The target was the mycobacterial cidal antitoxin MbcA from Mycobacterium tuberculosis.

Target sequence: MGVNVLASTVSGAIERLGLTYEEVGDIVDASPRSVARWTAGQVVPQRLNKQRLIELAYVADALAEVLPRDQANVWMFSPNRLLEHRKPADLVRDGEYQRVLALIDAMAEGVFV

Starting minibinder sequence: MTLEEKFEEILEALLKAIELKEAIKKAGMRELWREIRKVIRRMYRVALMILRAIEEGDEDAEGELREMIEELEEERREIFEEYRRRRQ

In silico complex, binder last:
Amino acid sequence: MGVNVLASTVSGAIERLGLTYEEVGDIVDASPRSVARWTAGQVVPQRLNKQRLIELAYVADALAEVLPRDQANVWMFSPNRLLEHRKPADLVRDGEYQRVLALIDAMAEGVFV
Amino acid sequence: MTLEEKFEEILEALLKAIELKEAIKKAGMRELWREIRKVIRRMYRVALMILRAIEEGDEDAEGELREMIEELEEERREIFEEYRRRRQ
């Protein structure tokens, strides 16, 4: 029961951003195999992985509201001037997801669109 | 009732809310879409609060977190009922 709910959340993030298991793994510090097992509901992620997965899912849901899937993927993995030339994916990996969300909210308000 | 159970509970609520948001968007109900969007964002924040409580061993937070989940679920249900009324 609980494994399926987290698996669904992770799968949703992957679909919204067109992520590979390797890309998810890079963001949440896990192997692609672990990511595959989480999405299949076969293994429960460790607590630190759960935190990053939820943060990633939050960013993915927010970004999907402002960019089409292919553009959202490019955005996540491209250095961004407003993030000191860091990739949004790297900020999420480093726990700075709130900075990424703030930029997405500015985009939604039309500041950069 | 454990913090781990609360984490699963908020994720279940989140999945229901996302499904509702998609239905609202397909129906073109922009104002209601903005309302459910705000509820979803608060659900993500509560999920992270629960994980932090688990990490810190703060079992005393369970009561407050339960109340937050109940409030968010009530808000989701109210939005769902308004969606249904507009579909009729």
């Amino acid at each position: 029961m609980g494994v399926n709910v987290l698996a669904s959340t992770v799968s949703g993030a992957i679909e919204r951003l067109g992520l590979t298991y390797e890309e998810v793994g890079d963001i949440v510090d896990a192997s692609p195999r672990s990511v595959a097992r989480w999405t299949a509901g076969q293994v429960v992620p460790q607590r630190l992985n759960k935190q990053r997965l939820i943060e990633l899912a939050y960013v993915a849901d927010a970004l999907a509201e402002v960019l089409p899937r292919d553009q959202a993927n490019v955005w996540m993995f491209s250095p961004n001037r407003l993030l000191e030339h860091r990739k949004p994916a790297d900020l999420v990996r480093d726990g700075e997801y709130q900075r990424v969300l703030a930029l997405i909210d500015a985009m939604a308000e039309g500041v950069f669109v | 009732m454990t913090l781990e159970e609360k984490f699963e509970e908020i994720l279940e609520a989140l999945l229901k809310a996302i499904e509702l948001k998609e239905a609202i968007k397909k129906a073109g109900m922009r104002e209601l879409w903005r309302e459910i969007r705000k509820v979803i964002r608060r659900m993500y924040r509560v999920a992270l609060m629960i994980l932090r409580a688990i990490e810190e061993g703060d079992e005393d937070a369970e009561g407050e977190l339960r109340e937050m989940i109940e409030e968010l679920e009530e808000e989701r249900r109210e939005i769902f009922e308004e969606y249904r009324r507009r579909r009729q």

All structures, and the effect of every sequence change, were inferred from computational predictions rather than measured.

## Variant 1: E4Y+L11M+L48V+L51D

Binder E4 had formed a salt bridge with target K50, while the three leucines lay against target residues including V5, I54 and Q51. Following these replacements, predicted binding was far worse than for the starting design, which remained the baseline.

Binder D51 gained salt bridges to target R47 and K50, but Y4 lost its partner, M11 lost target I54, and V48 hardly reached it. The new charge pairs probably could not repay the lost hydrophobic packing.

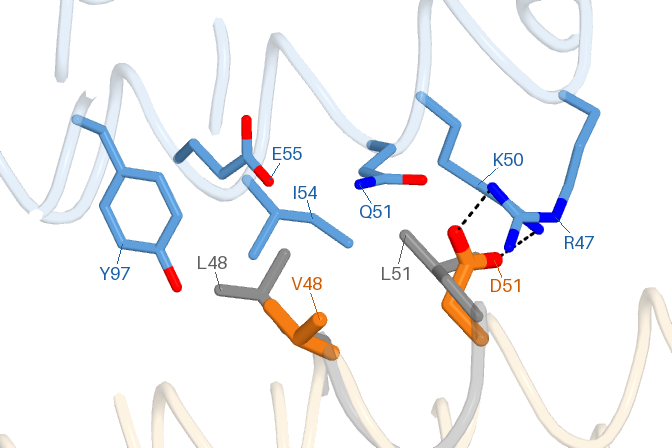
Binder L51D and L48V (old side chains gray, new orange) with target R47, K50, I54 and Y97 (blue). Each close-up shows one of several predicted models, with close polar atoms joined by dashes; the text follows the consensus of the predictions, so the two can differ.

## Variant 2: R37K+R41L+Y44L+L48Y

On binder helix 2, the arginines had paired with target E65 and D105, while Y44 and L48 covered target I54, A57, Y58 and D61. This variant was modelled as strongly affinity-reducing.

The binder shifted, with L44 retaining only target Y58 and Y48 moving to target Q51. Shrinking one side chain while enlarging its neighbor may have spoiled the fit.

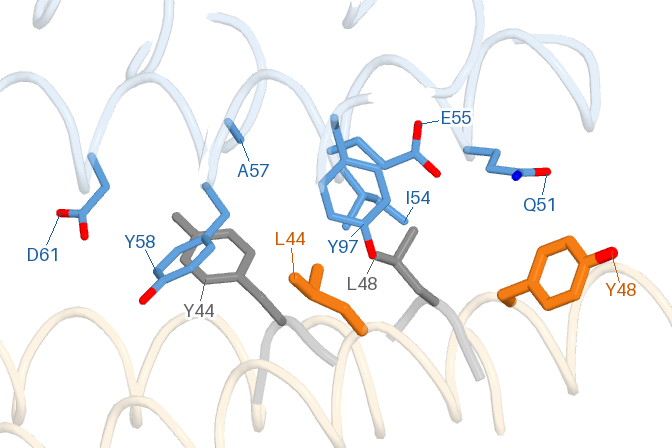
Binder Y44L and L48Y with target Q51, I54, Y58 and D61.

## Variant 3: L15Y+R41I+Y44N+E55A

Binder L15 had touched target V5 and S8, R41 and Y44 shared target Y58, and E55 met target R47. With these replacements introduced, binding was expected to weaken greatly.

No reliable binding arrangement emerged, so contacts could not explain the result.

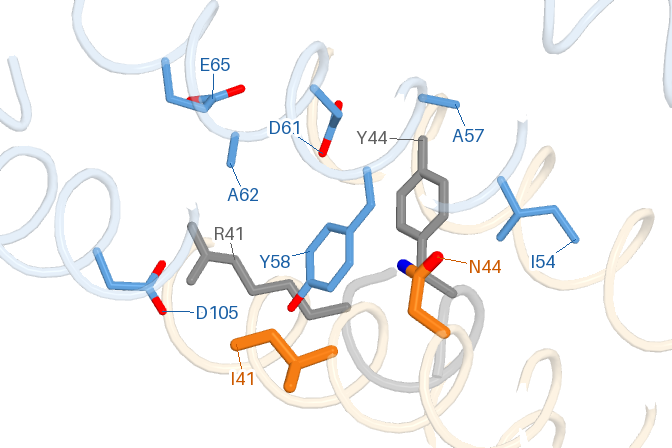
Binder Y44N and R41I with target Y58, D61 and D105.

## Variant 4: I18Q+W33Y+R45Y+E55D

Binder I18 had grazed target R16, W33 rested on target E65, R45 hydrogen-bonded to target Y58, and E55 touched target R47. The computed effect on binding was about neutral, and the baseline stood.

Binder Q18, Y33 and D55 made polar bonds to target D61, E65 and R47, respectively. Losses, including the hydrogen bond from binder position 45, may have offset these gains.

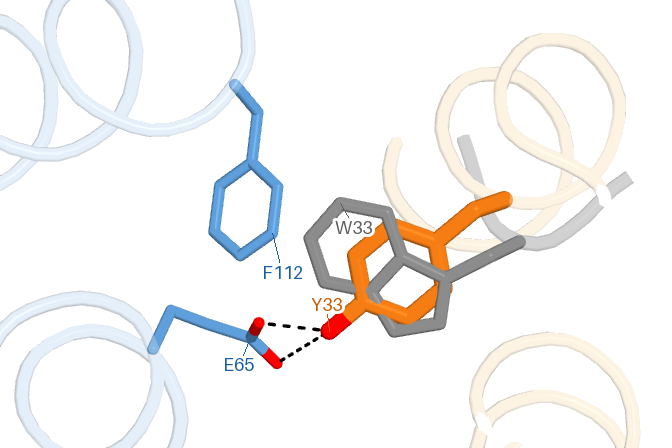
Binder W33Y with target E65 and F112.

## Variant 5: E8S+L11W+E12W+R37I

Binder E8, L11 and E12 had lined the target's N-terminal end, L11 also reaching target I54, while R37 paired with target E65. These replacements were predicted to weaken binding sharply.

The binder moved, W11 met target V5 and T9 but lost L6 and I54, and binder W12 and I37 had no lasting contacts. Tryptophan was possibly too bulky for the leucine's site.

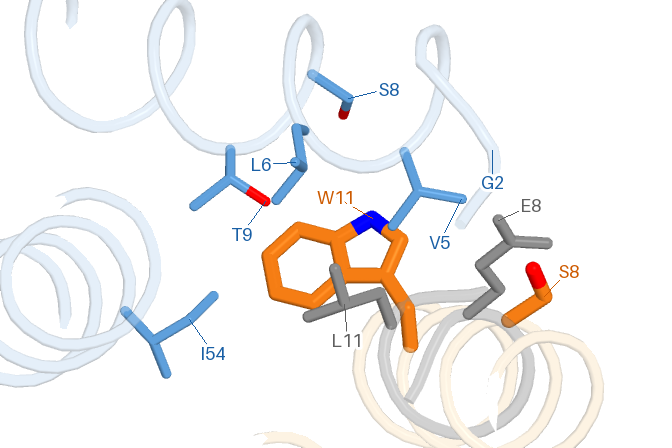
Binder L11W and E8S with target G2, V5, L6, T9 and I54.

## Variant 6: R37L+R45V+L51K+E55V

The original binder residues had contacted target E65, Y58, K50 and R47, respectively. For this variant, modelled association was strongly disfavored relative to the baseline.

Binder K51 brought positive charge beside target K50, and the side chains of binder L37 and V45 could not make polar bonds. Both repulsion and lost bonds plausibly contributed.

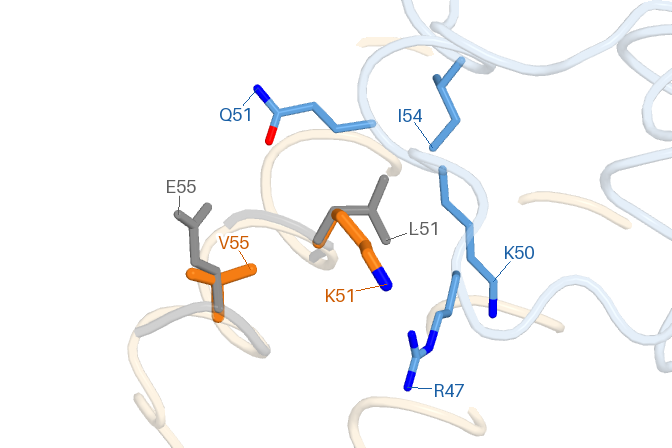
Binder L51K and E55V with target R47, K50 and Q51.

## Variant 7: W33Y+Y44W

Binder W33 had leaned on target E65, and Y44 on target A57, Y58 and D61. Following this pair of replacements, the target was predicted to be bound better, and the variant became the baseline.

Binder Y33 hydrogen-bonded to target E65. Binder W44 kept the tyrosine's contacts, reached target T9 and I54, and hydrogen-bonded to target D61. Its larger ring probably filled the space between target helices more completely, although neither replacement was tested alone.

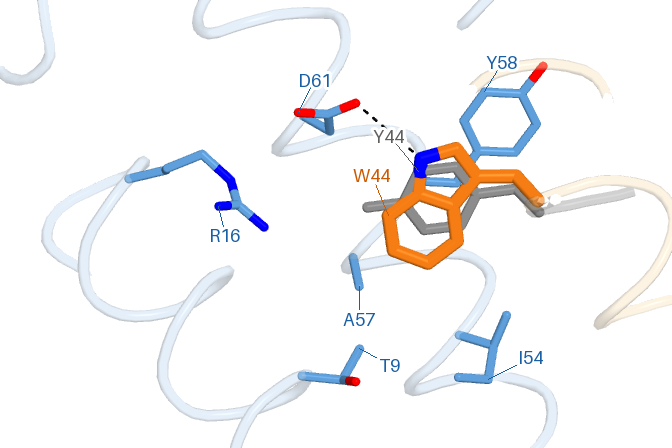
Binder Y44W with target T9, I54, A57, Y58 and D61.

## Variant 8: E12R+E22Q+R41Q+E81R

Binder E12 had touched target V5 and R41 had skimmed target Y58, while E22 and E81 lacked steady partners. The variant was computed to be roughly affinity-neutral and was not kept.

Binder R12 still touched target V5, and the other new residues made marginal contact at most, which may explain the indifference.

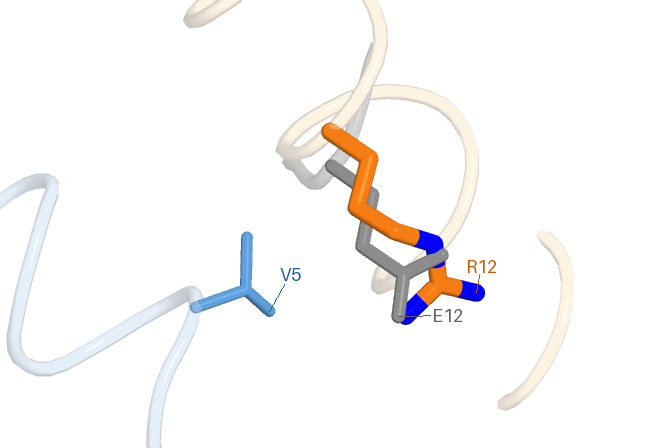
Binder E12R with target V5.

## Variant 9: E12R+R86Q

Binder E12 had rested against target V5, whereas R86, on binder helix 3, had no stable contact. With this pair introduced, binding was expected to stay about the same, so the baseline remained.

Binder R12 again preserved the contact, suggesting that target V5 accepted the aliphatic stem of either charged side chain.

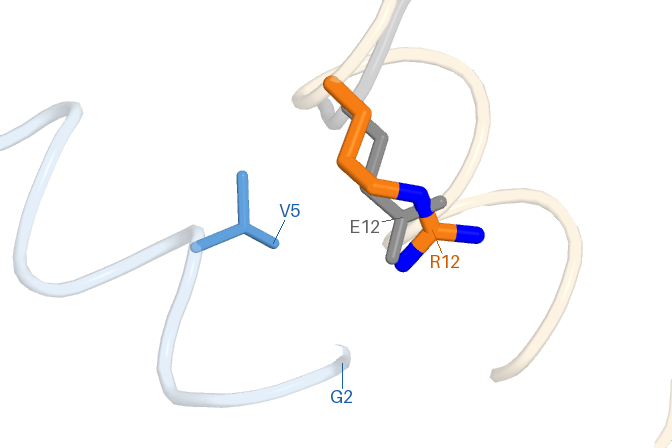
Binder E12R with target G2 and V5.

## Variant 10: L11W+E12W+R41F+L51W

Binder L11 and E12 had shared target V5, both leucines met target I54, and R41 brushed target Y58. The predicted effect was highly unfavorable for binding.

Binder W12 and W51 spread over more of the target, but W11 again lost target L6 and I54, and binder W44 lost target T9. The large rings may have crowded out better-fitting contacts.

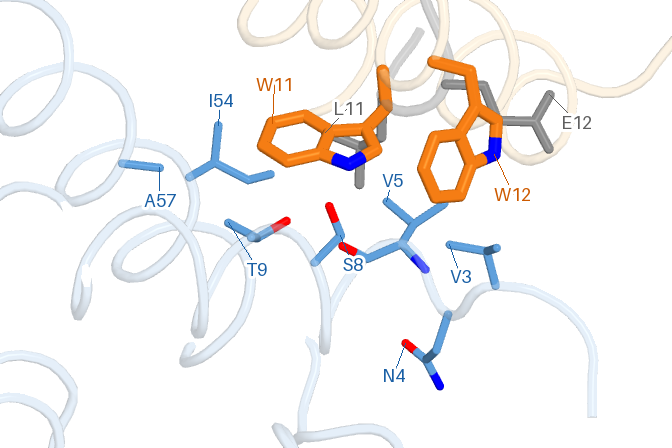
Binder L11W and E12W with target V5, S8, T9 and I54.

## Variant 11: K6L+K21T+I40T+R45E

Binder K21 had formed salt bridges with target D61 and E65. Binder I40 and R45 only grazed target D61 and Y58, respectively, and K6 had no steady partner. The replacements were predicted to strengthen binding slightly, and all were carried forward.

Binder E45 lay against target Y58 and hydrogen-bonded to it. Binder T21 lost both bridges, but R37 picked up target D61, perhaps compensating. No single replacement could be credited.

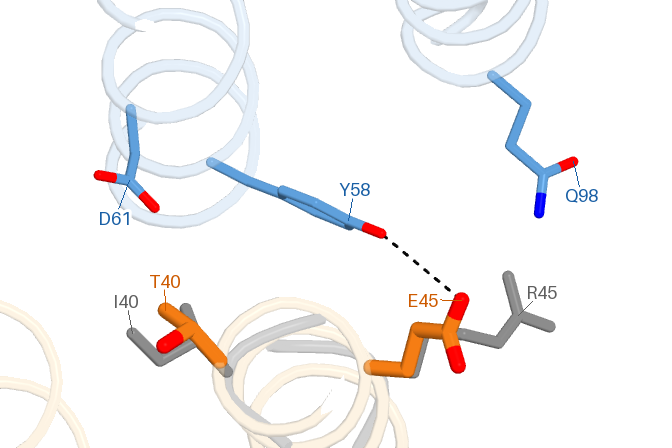
Binder R45E and I40T with target Y58, D61 and Q98.

## Variant 12: L11K+L15N+R37E+E55Q

Binder L11 and L15 had covered target V5, R37 bridged target D61 and E65, and E55 skimmed target R47 and Q51. Computed association was heavily disfavored relative to the baseline.

The binder could not be placed with confidence. Polar groups on a hydrophobic patch and an acid facing acids were plausible causes, but no contacts confirmed this.

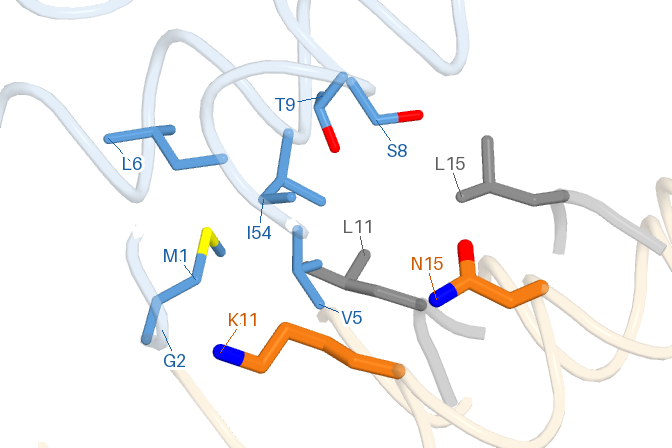
Binder L11K and L15N with target V5, L6, S8 and I54.

## Variant 13: E22Q+R42Q+I54E+D58N

None of these binder residues had held a steady target contact. Following their replacement, predicted binding was slightly better, making this the baseline.

Binder Q22 hydrogen-bonded to target E65, which traded its salt bridge with binder R37 for one with K25. Binder E54 just reached target R47 and K50. Better charge matching at these two patches may have helped.

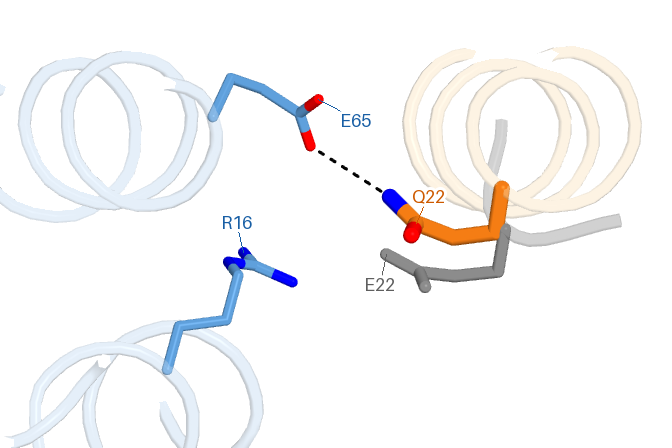
Binder E22Q with target R16 and E65.

## Variant 14: T21R+Y33W+W44Y+E45R

Binder T21 had brushed target E65, while Y33, W44 and E45 hydrogen-bonded to target E65, D61 and Y58, respectively. The variant was modelled as affinity-reducing.

Those hydrogen bonds survived, and binder R21 added salt bridges, but Y44 fell short of target T9 and I54. This suggested that the tryptophan's reach mattered, though the other replacements could have contributed.

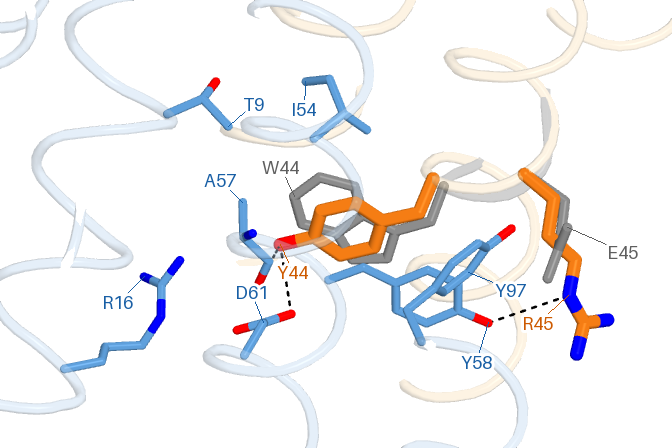
Binder W44Y and E45R with target T9, I54, Y58 and D61.

## Variant 15: I18R+Y33D+T40Y+R41F

Binder I18 and, faintly, T40 had touched target D61, Y33 bonded to target E65, and R41 paired with target D105. With these replacements introduced, binding was expected to weaken greatly.

Binder R18 and Y40 both bonded to target D61, but R18 sat near target R16 and binder D33 near target E65. These like-charge pairs, with the lost bridge to target D105, probably outweighed the gains.

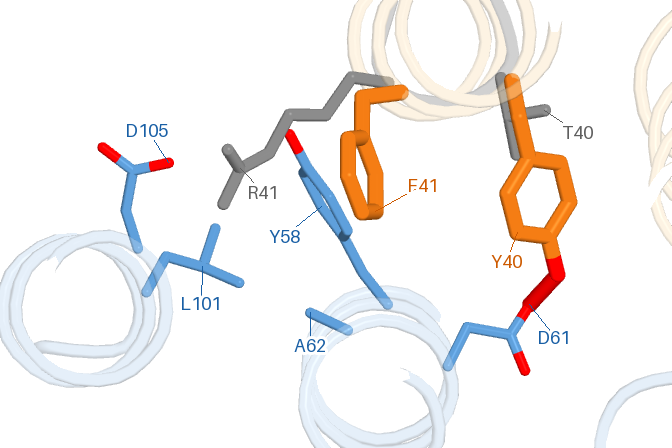
Binder R41F and T40Y with target Y58, D61, A62 and D105.

## Variant 16: T40R+W44H

Binder T40 had scarcely met target D61, whereas W44 spanned target T9, I54, A57, Y58 and D61. The computed effect was unfavorable for binding.

Binder R40 formed salt bridges with target D61 and E65, but H44 kept only target Y58 and D61. Again, added charge pairs apparently failed to make up for lost packing.

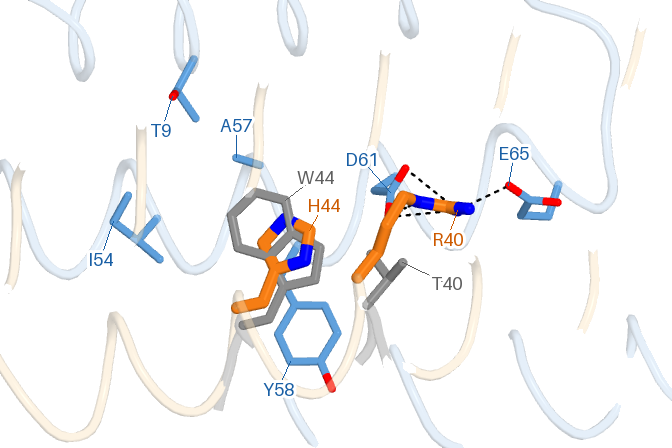
Binder W44H and T40R with target T9, I54, Y58, D61 and E65.

## What the target wanted

The best design was variant 13, which accumulated W33Y+Y44W, K6L+K21T+I40T+R45E and E22Q+R42Q+I54E+D58N. Its interface was confidently modelled, and its predicted binding was far better than the starting design's.

Final sequence: MTLEELFEEILEALLKAIELTQAIKKAGMRELYREIRKVTRQMWEVALMILRAEEEGNEDAEGELREMIEELEEERREIFEEYRRRRQ

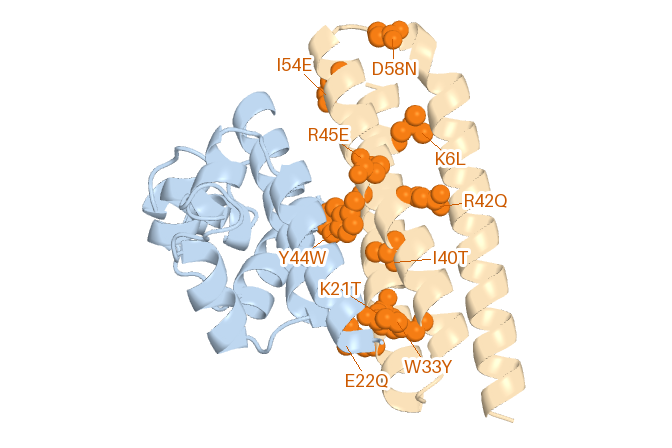
The final complex, with the target pale blue, the binder pale orange, and side chains differing from the start as orange spheres.

The predictions favored a closely fitted hydrophobic center, with binder F7, L11, L48 and L51 around target I54, and binder L11 and L15 on target V5. At binder position 44 they favored tryptophan, which reached target T9 and I54 while hydrogen-bonding to target D61.

Around that center they favored hydrogen-bond donors and positive charges (binder Q22, K25, Y33, R37 and R41) facing target D61, E65 and D105, and a hydrogen-bonding partner for target Y58 at binder position 45. Binder position 12 tolerated either charge.

Because replacements came in groups, these preferences remained inferences. Designs were predicted to bind worse when they replaced the binder's interface leucines, put smaller side chains at position 44, or placed like charges beside target K50 or, through binder positions 18 and 33, beside target R16 and E65.